Designing a nanobody against an EthD domain-containing protein

Target, an EthD domain-containing protein from unclassified Chloroflexota: MIKVVAMYSLPEGTDPEEFWKFHTEIHASDIKKAYGPRVKKYVINRVTRIIKGELKLFAIMETWFDNEEELAEADKAAKAARAASGKTVVDDFASRVTGSFRAIVEEKEIKL

Starting nanobody, numbered sequentially rather than by an antibody scheme: QVKLQESGGGLVQPGGSLRLSCASSVPNVIIYLMGWYRQAPGKQRELVAGIAYFGGPNYADSVKGRFTISRDDAKNTVFLQMNSLTTEDTAVYYCNADVVKDLDQYDYWGQGTQVTVSS

All structures and binding changes described here are computed predictions, not measurements.

1. The first mutant carries F54->E in the binder's CDR2, where the phenylalanine rests against target E18, F19, F22 and R96. According to the structural model, the substitution decreases binding, so the starting design remains the parent sequence. The glutamate loses the ring's packing and a backbone hydrogen bond to R96, and its negative charge probably repels nearby E18.

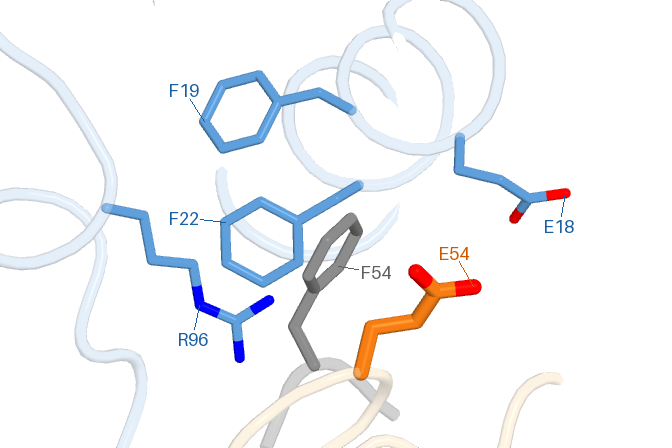
F54->E beside target E18, F19, F22 and R96, with the old side chain gray, the new one orange and target residues blue. Dashes in these pictures mark polar contacts in a single prediction; the discussion ignores those that don't recur across predictions.

2. I30->V and Y32->K alter CDR1, where both original residues touch target I26 and I30 also meets E25. This mutant is predicted to bind more strongly and becomes the parent sequence. Binder V30 contacts target K21 and I26, while binder K32 keeps I26 and forms a salt bridge with target D30. Charge pairing is a plausible cause, although the two substitutions are not tested separately.

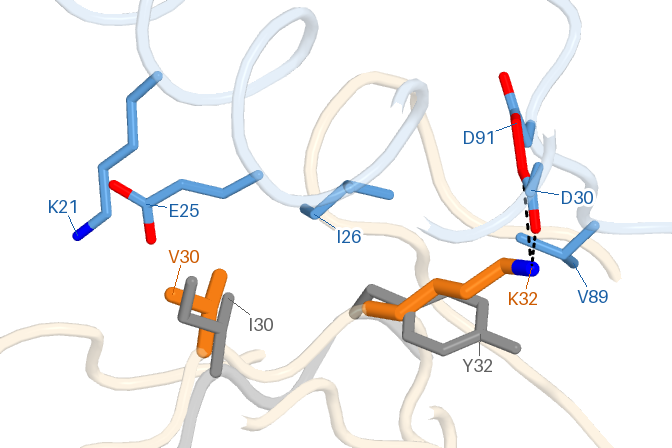
I30->V and Y32->K with target K21, E25, I26 and D30.

3. Y53->H in CDR2 accompanies Q105->R in CDR3. The tyrosine hydrogen-bonds to target E18 and lies against K21, F22 and I26; the glutamine hydrogen-bonds to target S29 and D30. The predicted outcome is a large loss of affinity, and neither substitution is kept. Histidine retains only F22 and I26, while arginine pairs with D30 but approaches target K33. Reduced packing, charge repulsion or both may be responsible.

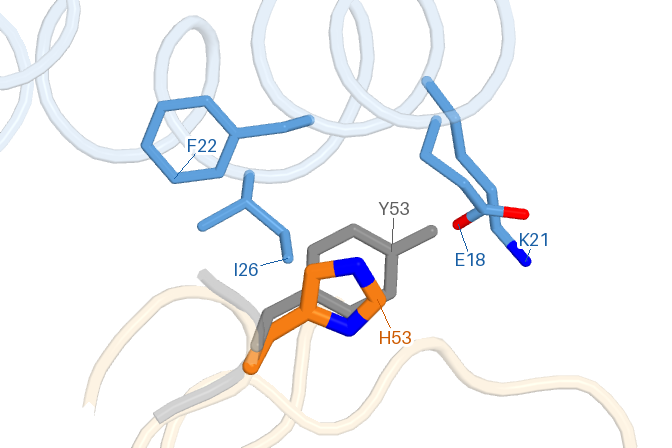
Y53->H with target E18, K21, F22 and I26.

4. Y53->F removes the hydroxyl that bonds to target E18. In the model, binding is essentially unaffected, and the parent sequence stands. The ring still covers target K21, F22 and I26, suggesting that the hydroxyl is dispensable.

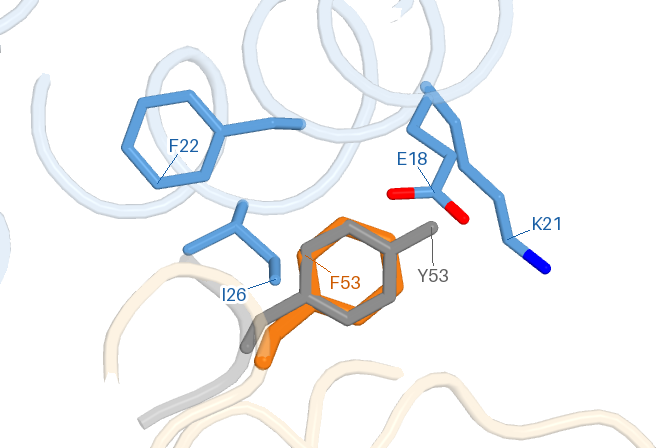
Y53->F with target E18, K21, F22 and I26.

5. Y53->F now comes with V100->L, which enlarges a CDR3 residue touching target S29. The mutant is expected to bind far less strongly than the parent sequence and is dropped. The model cannot place it reliably on the target. Since Y53->F alone is neutral, leucine is the likely cause, perhaps because it needs more room than valine.

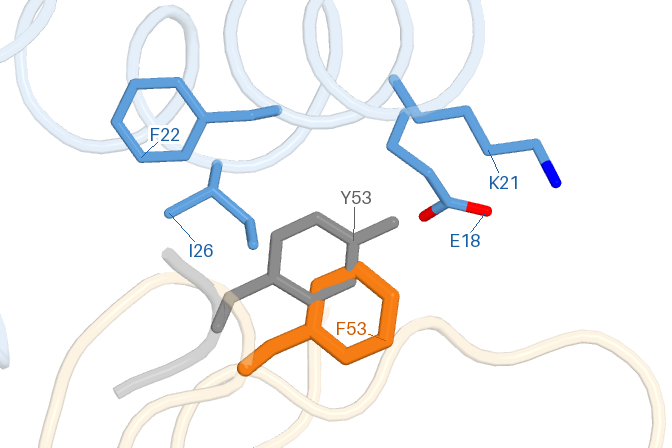
The Y53->F substitution of this pair, with target E18, K21, F22 and I26.

6. A52->S and N58->E change CDR2, where the alanine grazes target V89 and V90 and the asparagine rests on T88 and V89. The prediction is a gain of affinity, and both enter the parent sequence. Serine hydrogen-bonds to target D91, while glutamate keeps the old packing and hydrogen-bonds to T88. Binder F54 gains contact with D91 and gives up its backbone bond to target R96. Better polar anchoring on this target loop may explain the pair's effect.

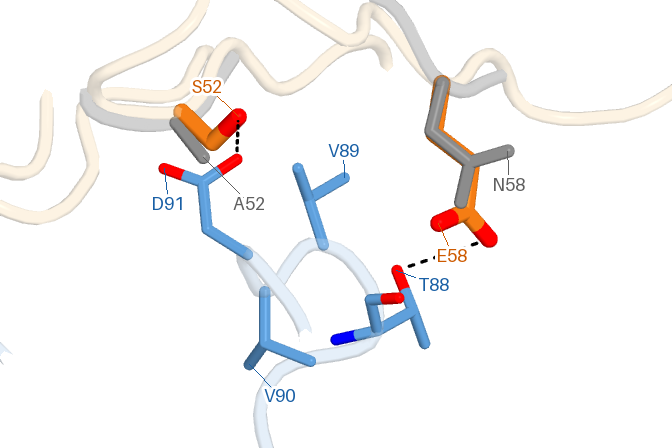
A52->S and N58->E with target T88, V89, V90 and D91.

7. F54->N replaces the ring that now contacts target E18, F19, F22, D91 and R96. Modelled binding decreases, so phenylalanine stays. Asparagine packs only against F22, with a backbone hydrogen bond to R96. Like glutamate, it seems too small and polar to fill this site.

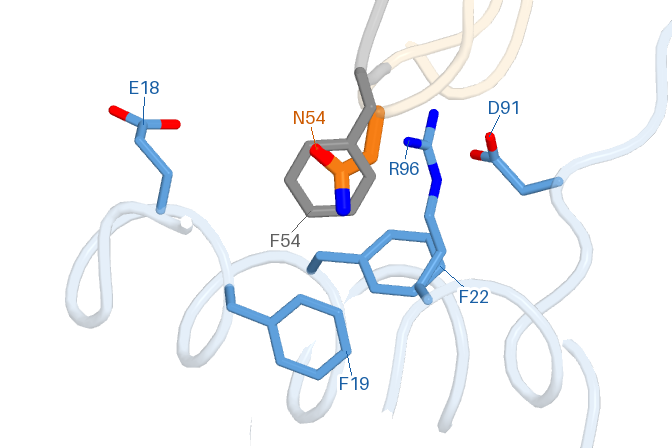
F54->N with target E18, F19, F22, D91 and R96.

8. F54->Y adds a hydroxyl to that same ring, and V100->F replaces the valine lying against target I26 and S29. This mutant is computed to bind much less strongly than the parent sequence and is discarded. No dependable binding arrangement emerges, so contacts cannot explain the loss. Crowding at binder position 100 would agree with mutant 5, but the tyrosine may also contribute.

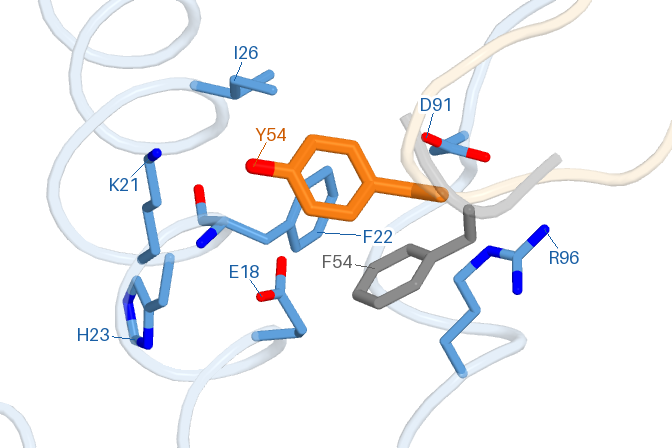
F54->Y laid onto the parent sequence's pose, near target E18, F22, H23, D91 and R96.

9. I51->P changes a CDR2 residue that only brushes target V89. The predicted outcome is a large loss of affinity, and isoleucine is retained. The model finds no convincing complex. Proline restricts the backbone and lacks an amide hydrogen, so it may distort the support for binder residues 52 to 54.

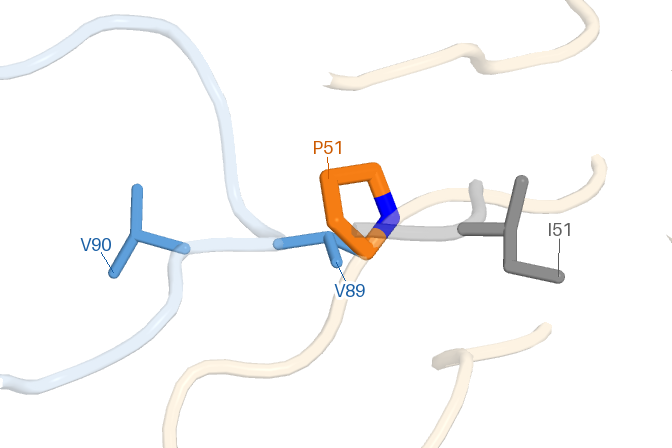
I51->P laid onto the parent sequence's pose, with target V89 and V90.

10. Y53->F returns in a parent sequence that now contains S52 and E58. Here the tyrosine hydrogen-bonds to target E18, touches K21, F22 and I26, and bonds to D91 through its backbone. According to the model, binding increases, and the substitution is carried forward. Phenylalanine packs against E18 instead of bonding to it and keeps the other contacts, although binder D107 loses a salt bridge with target K87. Comparison with mutant 4 suggests that a substitution's value depends on its neighbours.

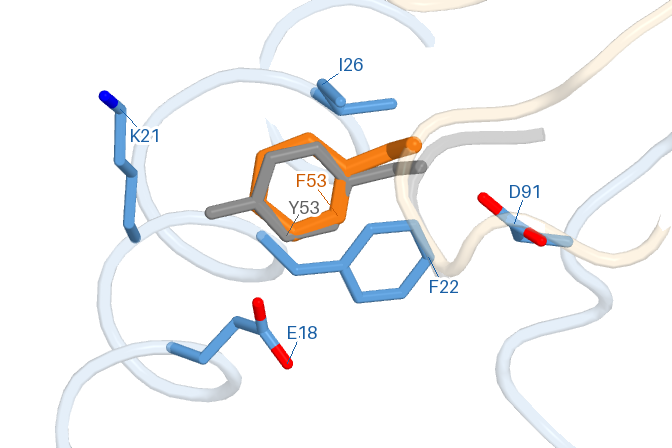
Y53->F with target E18, K21, F22, I26 and D91.

11. V30->I and S52->A restore two starting residues. The valine touches target K21, E25 and I26, and the serine hydrogen-bonds to D91. The mutant is predicted to bind less strongly, leaving the parent sequence unchanged. Isoleucine keeps valine's partners, but alanine cannot make serine's bond, and D91 also loses its backbone bond from binder F53 and its packing with F54. This points toward position 52, without isolating it.

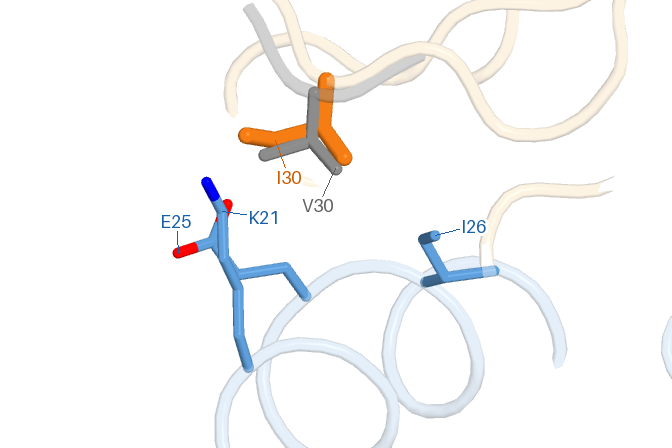
V30->I with target K21, E25 and I26.

12. F53->S and F54->M replace both rings covering target E18, F19, K21, F22 and I26. The computed result is a loss of affinity, and neither is adopted. Serine bonds to target D91 but gives up the helix packing, while methionine keeps most of F54's partners except F19. New hydrogen bonds to target D91 and R96 apparently cannot make up for the lost hydrophobic contact.

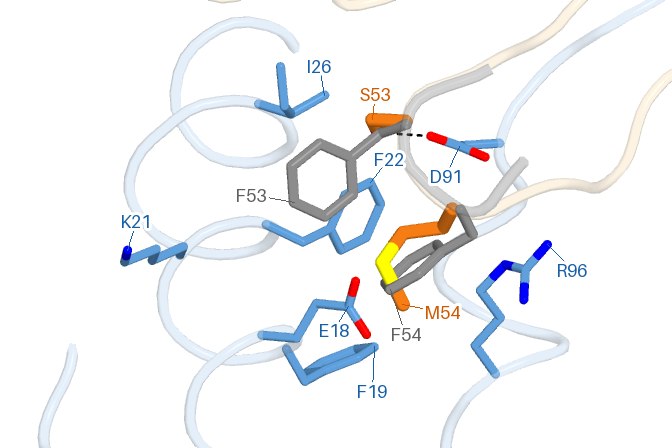
F53->S and F54->M with target E18, F19, K21, F22, I26, D91 and R96.

13. D98->E lengthens a CDR3 side chain that forms a salt bridge with target K87. The model shows binding about unchanged, so aspartate stays. Glutamate makes the same bridge, probably because the flexible lysine accommodates either length.

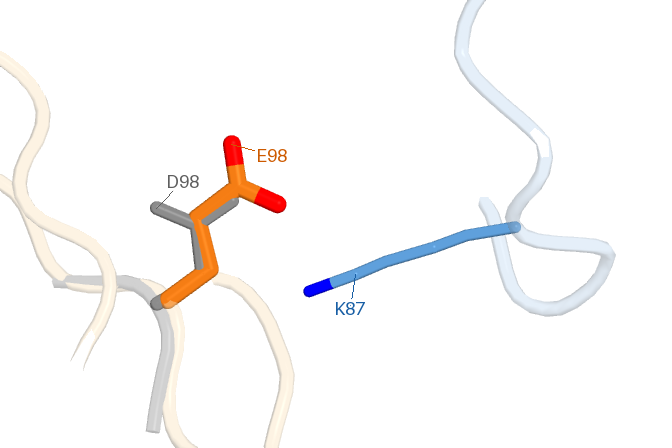
D98->E with target K87.

14. F53->Q replaces the ring lying across target E18, K21, F22 and I26. The mutant is expected to bind far less strongly than the parent sequence and is set aside. Glutamine finds no lasting partner, and binder F54 loses its contact with target F19 and its backbone bond to D91. The ring at 53 may therefore help position its neighbour too.

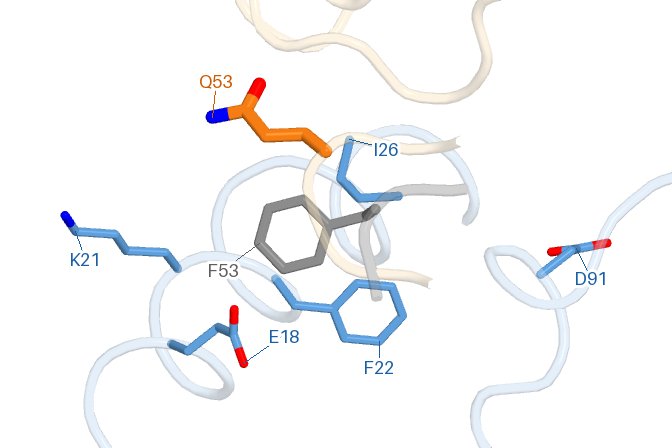
F53->Q with target E18, K21, F22, I26 and D91.

15. L33->V shortens a CDR1 residue touching target K87 and V89, while D98->V removes a charge paired with K87. The prediction is no appreciable change in affinity, and the parent sequence is retained. Binder V33 still reaches V89, but V98 makes no consistent contact. These interactions with K87 seem to contribute little.

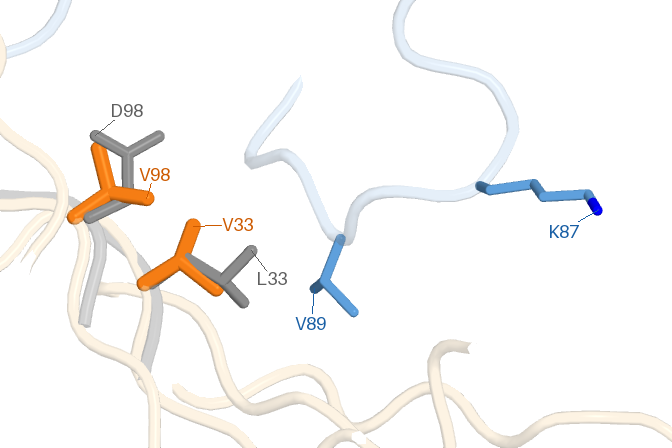
L33->V and D98->V with target K87 and V89.

16. L33->A cuts further into the side chain resting on target K87 and V89. Modelled binding stays about the same, and leucine remains. Alanine scarcely reaches V89, but binder L47 now contacts that residue and may compensate.

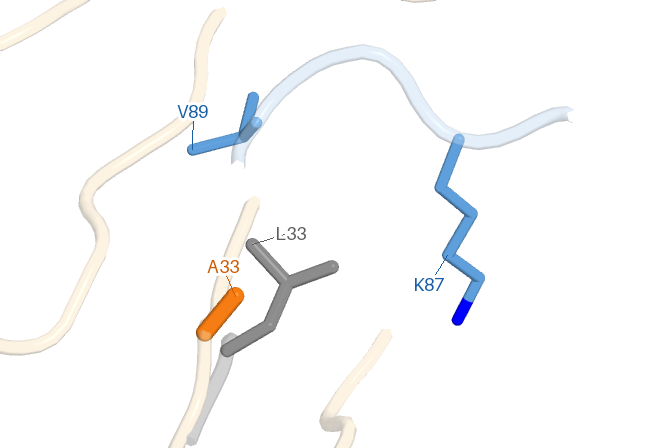
L33->A with target K87 and V89.

17. V30->H and F53->I change residues that share target K21 and I26, with the valine also touching E25 and the ring E18 and F22. This mutant is predicted to bind much less strongly than the parent sequence and is not kept. Histidine only skims I26, isoleucine holds only F22, and binder residues 52 to 54 lose their bonds to target D91. Either substitution could be loosening the fit against both helix and loop.

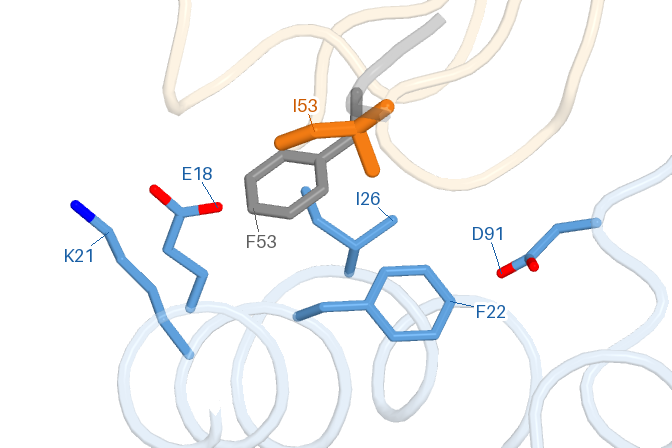
F53->I with target E18, K21, F22, I26 and D91.

The best design overall is mutant 10, which carries I30->V, Y32->K, A52->S, Y53->F and N58->E. Its interface is modelled with confidence, and its predicted binding is far better than that of the starting nanobody.

Final sequence: QVKLQESGGGLVQPGGSLRLSCASSVPNVVIKLMGWYRQAPGKQRELVAGISFFGGPEYADSVKGRFTISRDDAKNTVFLQMNSLTTEDTAVYYCNADVVKDLDQYDYWGQGTQVTVSS

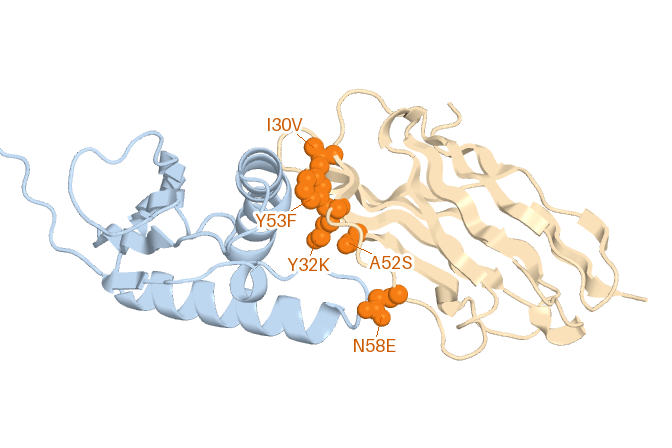
The whole final complex, with the target pale blue, the binder pale orange and side chains that differ from the start as orange spheres.

Against this target, the predictions favor phenylalanines at binder positions 53 and 54, covering the helical surface around target F22 and reaching D91 with their backbones. They also favor two pairs whose members are not tested alone: serine at 52 with glutamate at 58, facing the target loop from T88 to D91, and valine at 30 with lysine at 32, which cover target I26 and complement D30. In CDR3, the preferred design keeps compact V100 against target I26 and S29, neutral Q105 bonded to target S29 and D30, and the untested D104 paired with target K32.

Binder positions 33 and 98 appear tolerant. The predictions argue against smaller or polar replacements for the two rings and against proline at 51. Less directly, from paired substitutions, they also discourage extra bulk at 100, histidine at 30, and arginine at 105 beside target K33.